The target is a DUF192 domain-containing protein from Chloroflexota.

Target sequence: MNSYVHTLPPLHLLIILPSVMERKQIIHVESSETLIPQARWCDGFASRLRGFTFRRQLRPDDGLVLVEKSDSKMSTSIHMFFVFFDLGVIWVNDAGEVVGTALAKPWRPSYAPPEPARYVIEGHPSILEKVKAGDHIRFAAPVAAG

Starting minibinder sequence: PSMIVNLTPEQRKIAHAYMLLMAVFLRRMIKRAKERGTPGSLKKAKIREEALKSVEKIIRELQ

In silico complex, binder last:
Amino acid sequence: MNSYVHTLPPLHLLIILPSVMERKQIIHVESSETLIPQARWCDGFASRLRGFTFRRQLRPDDGLVLVEKSDSKMSTSIHMFFVFFDLGVIWVNDAGEVVGTALAKPWRPSYAPPEPARYVIEGHPSILEKVKAGDHIRFAAPVAAG
Amino acid sequence: PSMIVNLTPEQRKIAHAYMLLMAVFLRRMIKRAKERGTPGSLKKAKIREEALKSVEKIIRELQ
């Protein structure tokens, strides 16, 4: 599987192999806890477009980060079409500060950050229990999932 | 996933194709839910119909 995409194949044939995508550990700075040990780093258009759409299930340690070039409210707004489960959503600005969080519900048309953000962390809803606006997030080399 | 904003012409074509495919699968899911006809399935169909309206609006905006 090749990471270059100009035209995506039909969605039911789309397979993004986890081992070929860049991954990062997502760390809550204040507690030193790992929120997500191997988050997919979605810094390309196709990966950001896909997100968690068409996934059957979300494991407790699953997650991804939608990565933008700079802080924006519009670019870091998300939709939940074809996402079949709740997502914990954490918006992080370029300085690493959490600007907002949301519990995103399946099939909802949009969620937007309350302030400009560069990174959107999407993961299991339980990550929201550990983070509040004003906290800080750090990205590091991935670690083994527990 | 990300909202579809500030797209290059090539990205616009890719997003348009993706949203068309979403609409196809949504219509199939709505049809199946209505055929099942249980109260739970009919509730799901209504949610999906609202999602389909939003997806169709995005498709028109991407043309």
């Amino acid at each position: 599987m090749n990471s270059y995409v100009h035209t995506l194949p039909p969605l039911h044939l789309l397979i993004i192999l986890p081992s070929v995508m860049e991954r990062k550990q997502i760390i809550h700075v204040e507690s030193s806890e790992t929120l997500i040990p191997q988050a997919r780093w979605c810094d390309g258009f196709a990966s950001r477009l896909r997100g968690f759409t068409f996934r059957r299930q979300l494991r407790p340690d699953d997650g991804l980060v939608l990565v933008e070039k700079s802080d924006s409210k519009m670019s870091t707004s998300i939709h939940m079409f074809f996402v079949f489960f709740d997502l914990g959503v954490i918006w992080v600005n370029d300085a690493g500060e959490v600007v907002g969080t949301a519990l995103a519900k399946p099939w909802r048309p949009s969620y937007a950050p309350p302030e400009p953000a560069r990174y959107v962390i999407e993961g299991h809803p339980s990550i929201l229990e550990k983070v509040k606006a004003g906290d800080h997030i750090r990205f590091a080399a991935p670690v083994a999932a527990g | 996933p990300s909202m579809i904003v500030n797209l290059t012409p090539e990205q616009r074509k890719i997003a348009h194709a993706y949203m068309l495919l979403m609409a196809v699968f949504l219509r199939r899911m709505i049809k199946r839910a209505k055929e099942r006809g249980t109260p739970g399935s009919l509730k799901k169909a209504k949610i999906r119909e609202e999602a389909l309206k939003s997806v169709e609006k995005i498709i028109r905006e991407l043309q």

Every structure and binding effect described here is a computed prediction, not a measurement.

## Mutant 1: S2R

Q: S2, in the binder's N-terminal loop, hydrogen-bonds backbone to backbone with target R48. Would you expect S2R to loosen the binder's hold?

A: No, the predicted hold is about the same, and the parent stays. R2 keeps the bond, packs against target F45 and R48, and forms a salt bridge with target E68. The nearby positive charge of R48 may offset these gains, as may lost contacts at binder F25 and M29.

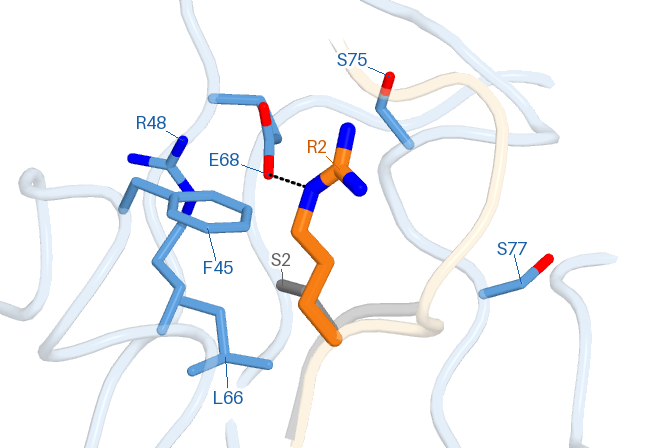
S2R, with the old side chain gray, the new one orange, and target residues including F45, R48 and E68 blue. Only one of the repeated predictions is pictured each time, with dashes for its possible hydrogen bonds; only those that persist from model to model count as bonds in the text.

## Mutant 2: V5G

Q: V5, in the same binder loop, rests against target M74. Does V5G weaken binding?

A: Yes, predicted binding weakens, so valine stays. The mutant has no reliable placement on the target. Glycine removes the side chain that meets M74 and probably makes the loop harder to hold in shape.

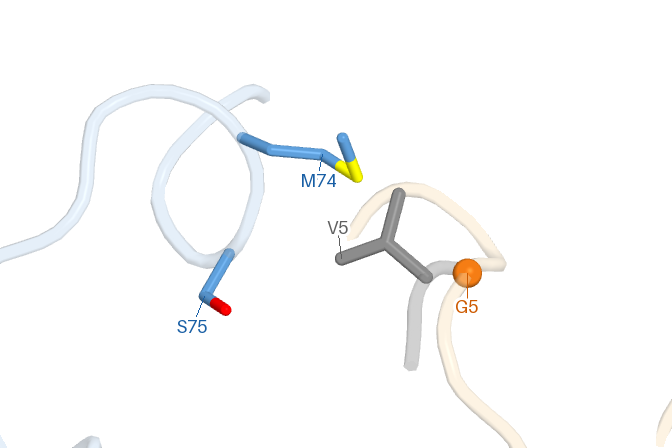
V5G beside target M74 and S75.

## Mutant 3: M3F, V5G, Y18F

Q: In the binder's loop, M3 bonds to the backbone of target S77 and touches S77, I78, H79 and S110, while V5 meets target M74. Y18, in helix 1, contacts target L49 and hydrogen-bonds to T53. With M3F, V5G and Y18F, does the mutant bind less or more avidly than the parent?

A: Less avidly, by prediction, and all three are dropped. No dependable bound structure emerges. V5G is harmful alone and could explain the loss, so neither phenylalanine can be judged separately.

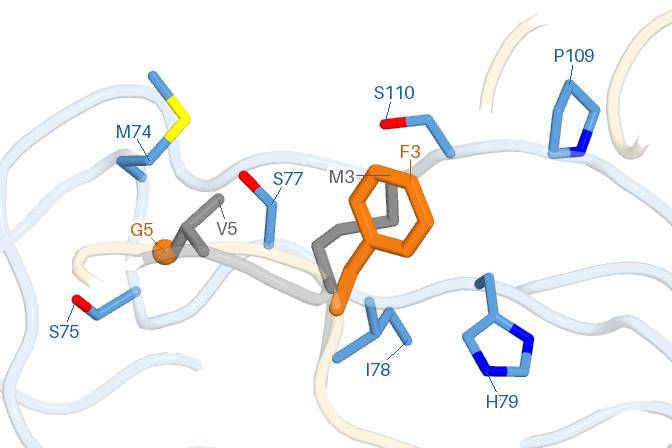
M3F and V5G near target M74, S77, I78 and H79.

## Mutant 4: Q11E

Q: Q11, in binder helix 1, lies against target F45. Is Q11E favourable or unfavourable for binding?

A: Neither; it is predicted to be neutral, and the parent keeps glutamine. E11 still meets F45. The two side chains have nearly the same shape, which seems to matter more here than charge.

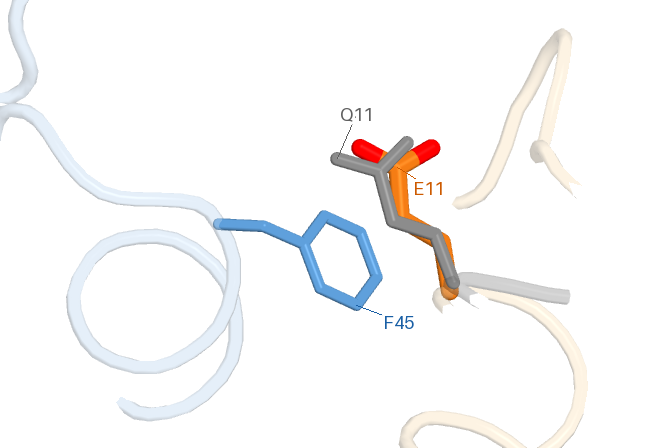
Q11E beside target F45.

## Mutant 5: M29V

Q: M29, in binder helix 1, contacts target F82 and W107. What happens to affinity when M29V is introduced?

A: Predicted affinity falls, so methionine stays. The mutant's position on the target is uncertain. A likely reason is that short, branched valine cannot reach the aromatic rings that a long, flexible methionine can follow.

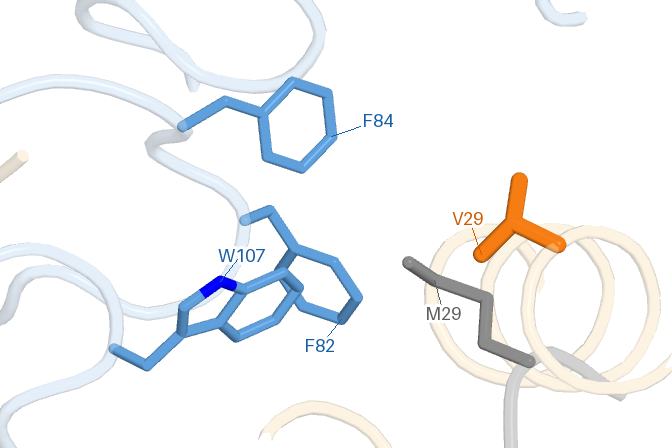
M29V with target F82, F84 and W107.

## Mutant 6: V5Y

Q: V5Y puts an aromatic ring where the binder's loop touches target M74. Good idea or bad idea for binding?

A: Neither, really: modelled binding holds steady, and the mutation is not kept. Y5 still touches M74 and adds hydrogen bonds to the backbone of target M74 and S75. These may only repay the cost of taking polar groups out of water.

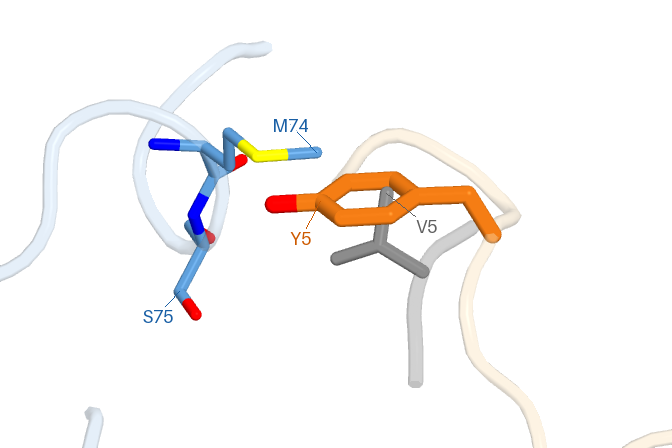
V5Y next to target M74 and S75.

## Mutant 7: V55A

Q: V55, in binder helix 2, sits against target F81. Would you expect V55A to loosen the hold?

A: No, the computed hold is essentially unchanged, and the parent stays. A55 only grazes F81, which suggests that valine's contact is worth little, or that alanine's preference for helices makes up the difference.

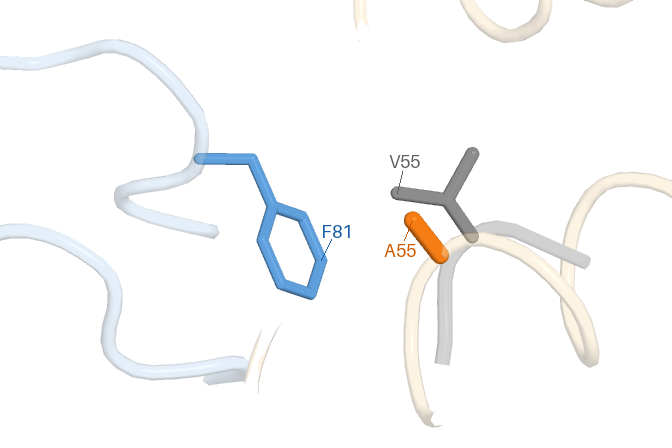
V55A beside target F81.

## Mutant 8: V55I

Q: V55I enlarges the same binder side chain where it meets target F81. Does it weaken binding?

A: No, it strengthens predicted binding, and this mutant becomes the parent. I55 has the same partner, F81. Its extra carbon probably fills space against the ring that neither valine nor alanine reaches.

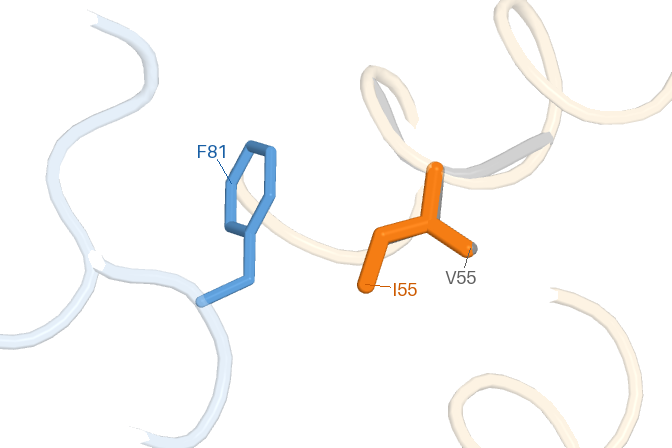
V55I beside target F81.

## Mutant 9: V5L

Q: The parent's loop still presents V5 to target M74. Does the V5L mutant bind less or more avidly?

A: Far less avidly, by prediction, so it is discarded. No trustworthy bound arrangement is found. Size alone cannot be the reason, since the larger tyrosine is tolerated. Perhaps valine's branching near the backbone steadies the loop, and tyrosine compensates with hydrogen bonds that leucine and glycine cannot offer.

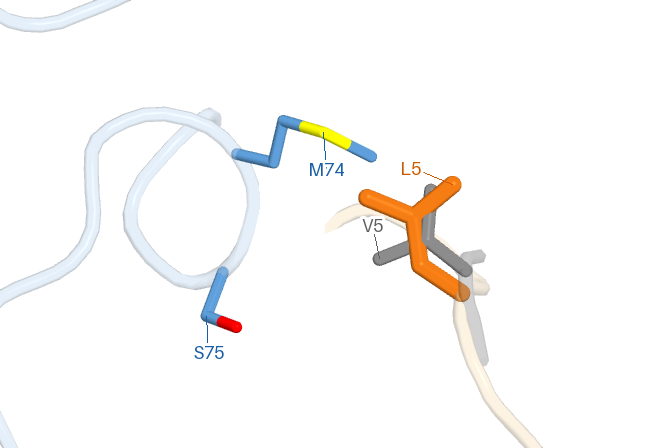
V5L with target M74 and S75.

## Mutant 10: S2D, M3S, I55W

Q: Binder S2 and M3 make backbone bonds to target R48 and S77, with M3 also lying along target I78 and H79. Binder I55 meets target F81. Are S2D, M3S and I55W together favourable or unfavourable?

A: Strongly unfavourable for predicted binding, and none is kept. The complex cannot be modelled with confidence. Serine may give up methionine's packing, aspartate may be repelled by target E68, and tryptophan may crowd F81, but these effects cannot be separated.

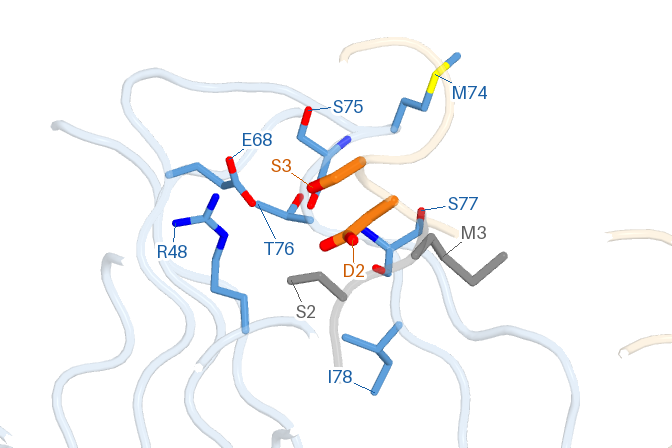
S2D and M3S, laid onto the parent's pose, near target R48, E68, S77 and I78.

## Mutant 11: M19F

Q: M19, in binder helix 1, has no consistent contact with the target. What happens to affinity with M19F?

A: Predicted affinity rises, and F19 joins the parent. The ring brushes target L49, H79 and F81. In the loop, binder V5 gains target S75, while binder M3 and I4 lose target S110 and L49, respectively. Phenylalanine may fill a gap at the interface, although such light contacts only partly explain the gain.

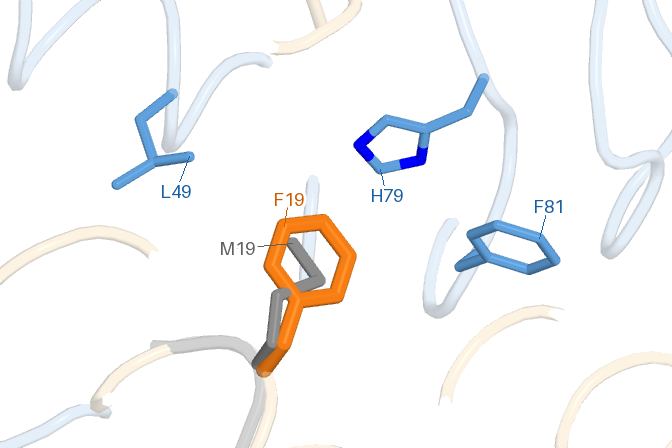
M19F among target L49, H79 and F81.

## Mutant 12: Q11V

Q: Q11V places a hydrophobic side chain where binder helix 1 touches target F45. Good idea or bad idea?

A: Bad idea; predicted binding drops sharply, and Q11 stays. The mutant finds no convincing fit. Since glutamate is tolerated, this position probably needs length or polarity. Valine offers neither and is also less comfortable in a helix.

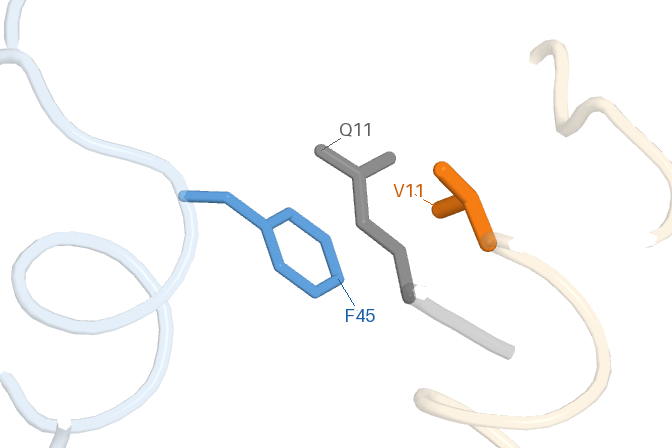
Q11V beside target F45.

## Mutant 13: I14F, L26Y, I55L

Q: In binder helix 1, I14 touches target F45, and L26 touches target F82 and W107. In helix 2, I55 meets target F81. Would you expect I14F, L26Y and I55L together to loosen the hold?

A: Yes, the predicted hold loosens greatly, and the parent stays. F14 reaches target L8, L11, L14 and L49 as well as F45. Y26 keeps F82 but loses W107, and L55 still meets F81, though binder A51 no longer does. The contacts single out no culprit, but they show that a residue can gain partners while the design gets worse.

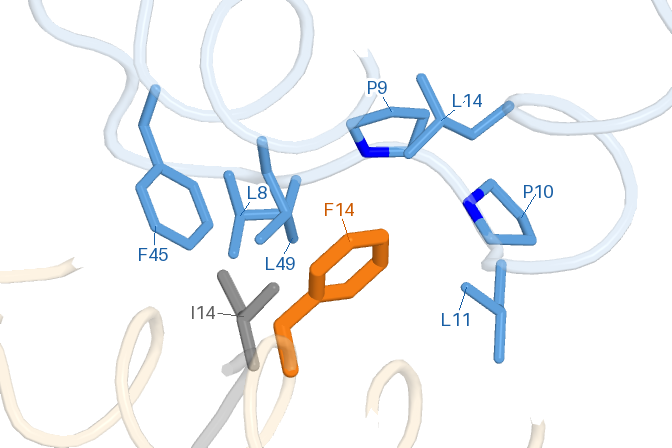
I14F amid target L8, L11, L14, F45 and L49.

## Mutant 14: P1Y, M3L, A51Q

Q: Binder P1 touches target R50, G51, T53 and H79 and bonds to the H79 backbone. Binder M3 lies along target S77 to H79, and A51 in helix 2 meets target F81 and W107. With P1Y, M3L and A51Q, is binding less or more avid?

A: Much less avid, as computed, and all three are dropped. The bound structure is too uncertain to read. Larger residues at positions 1 and 51 might crowd the target, and leucine might fit methionine's place poorly, but none is tested alone.

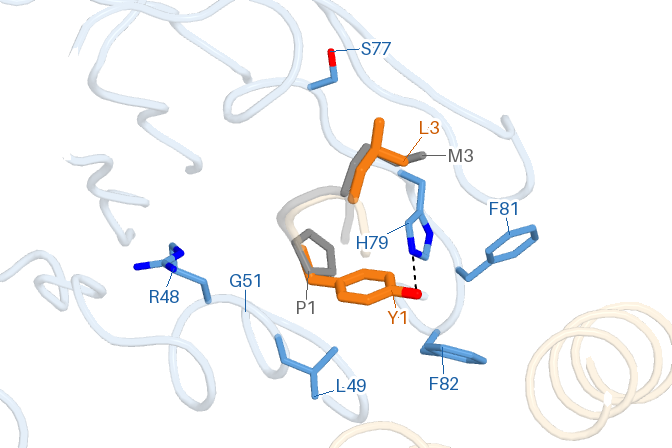
P1Y and M3L near target R48, G51, S77 and H79.

## Mutant 15: F25L

Q: F25, in binder helix 1, leans on target F54 and F82. Is F25L favourable or unfavourable for binding?

A: Favourable, according to the prediction, and L25 is carried forward. It touches the same rings, so the contacts do not explain the gain. Leucine may simply fit against them more easily while remaining hydrophobic.

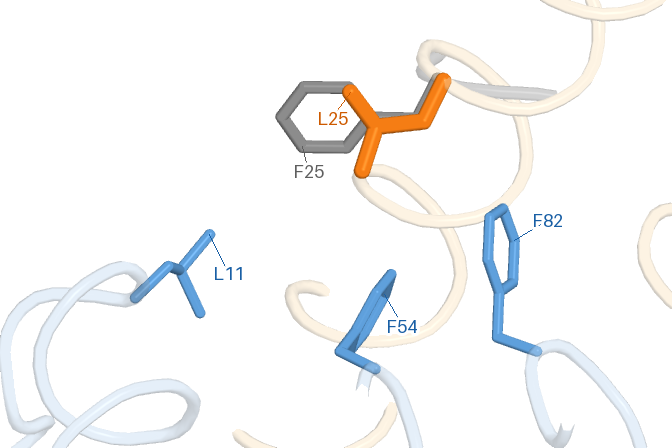
F25L with target L11, F54 and F82.

## Mutant 16: L25E

Q: Binder L25 now sits against target F54 and F82. What happens to affinity when L25E is introduced?

A: Computed affinity falls, so leucine stays. E25 keeps F82, but both it and binder Y18 lose F54. A charged group is probably costly on this oily patch, which accepts both phenylalanine and leucine.

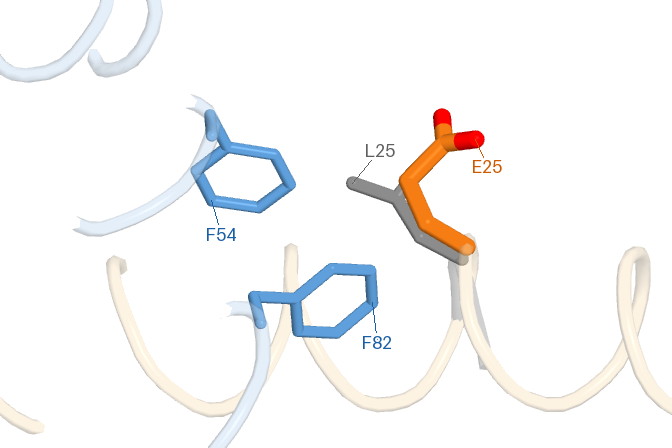
L25E with target F54 and F82.

## Mutant 17: L26A

Q: L26A trims a side chain in binder helix 1 that touches target F82 and W107. Good idea or bad idea?

A: Good idea; predicted affinity rises, and A26 enters the parent. Alanine keeps F82 and gives up W107, so added contact is not the reason. A small, helix-friendly residue may let its neighbours settle better around F82.

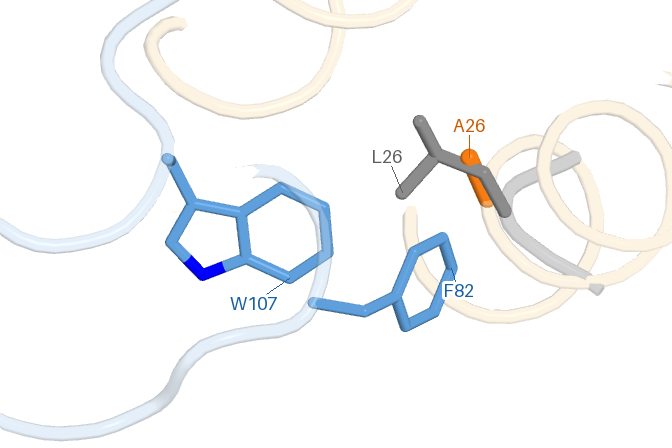
L26A beside target F82 and W107.

## Mutant 18: P1N, I4P, M22F

Q: Binder P1 bonds to the backbone of target H79 and touches R50, G51, T53 and H79. Binder I4 grazes target L49, and M22 in helix 1 contacts target T53, F54 and F82. Would you expect P1N, I4P and M22F together to loosen the hold?

A: No, they tighten the predicted hold, and all three are kept. N1 retains the backbone bond and adds hydrogen bonds to the backbone of target F52 and H79, while its own backbone bonds to target E122. P4 has no lasting contact, and F22 adds target H79 and F81 to methionine's partners. Binder N6 gains a hydrogen bond to target S75, which binder V5 stops touching. Better anchoring, a stiffer loop and broader aromatic packing could each contribute.

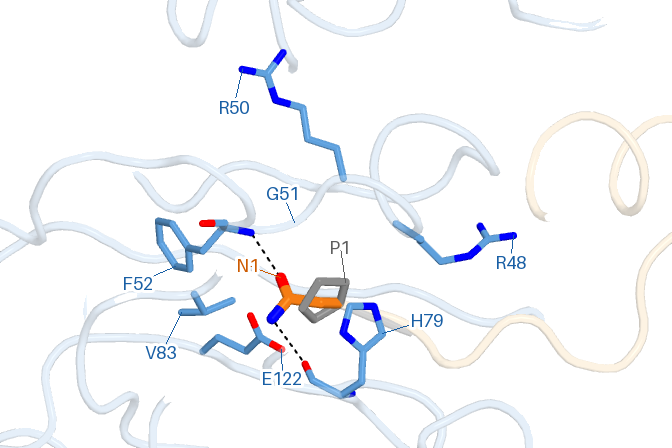
P1N among target R50, G51, F52, H79 and E122.

## Mutant 19: F22I

Q: Binder F22 contacts target T53, F54, H79, F81 and F82. Does F22I weaken binding?

A: Yes, predicted binding weakens, and F22 stays. I22 loses H79 and F81, binder A26 loses F82, and hydrogen bonds shift at binder N1, N6 and Y18. The ring probably spans a patch that isoleucine cannot cover. This supports phenylalanine over isoleucine, without isolating what M22F contributes to mutant 18.

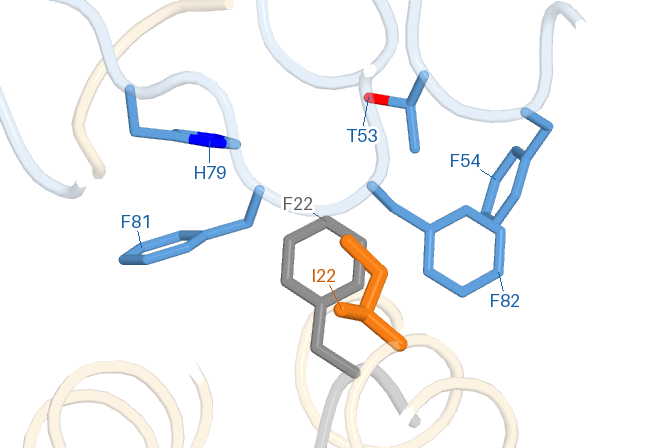
F22I with target T53, F54, H79, F81 and F82.

## What this target wants

The best design is mutant 18, which is predicted to bind far better than the start and has a confidently modelled interface. It carries P1N, I4P, M19F, M22F, F25L, L26A and V55I.

Final sequence: NSMPVNLTPEQRKIAHAYFLLFAVLARRMIKRAKERGTPGSLKKAKIREEALKSIEKIIRELQ

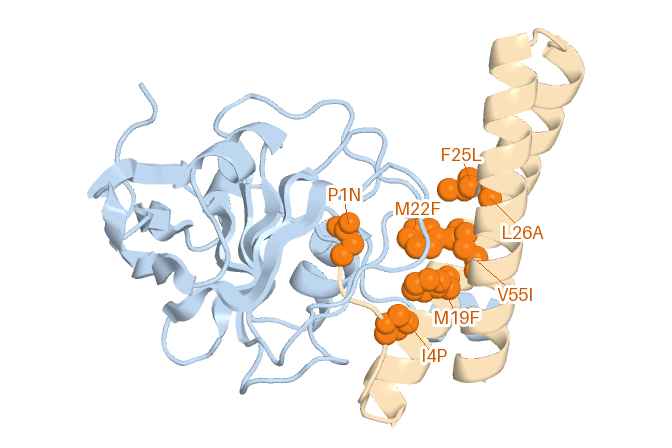
The final complex, with the target pale blue, the binder pale orange, and side chains that differ from the start as orange spheres.

The predictions favour well-fitted hydrophobic side chains over the target's aromatic patch of F54, F81, F82 and W107. In binder helix 1, that means phenylalanine at 19 and 22, leucine at 25, a small alanine at 26 and a long methionine at 29. In helix 2, isoleucine is preferred at 55, and binder A51 lies against target F81 and W107.

They also favour an N-terminal loop held by backbone hydrogen bonds from binder positions 1, 2 and 3 to target H79, R48 and S77. Binder N1 and P4 belong to the best design, though they are tested only together with F22. Position 5 accepts valine or tyrosine against target M74. Target F45 is covered by binder L7, I14 and a glutamine or glutamate at 11, while binder Y18 hydrogen-bonds to target T53.

In the binder, the predictions argue against glycine or leucine at 5, valine at 11 or 29, isoleucine at 22 and glutamate at 25. Every combination that replaces M3 also fares worse, although the blame cannot be assigned. Overall, predicted binding seems to follow how well each side chain fits more closely than its bulk or how much of the target it touches.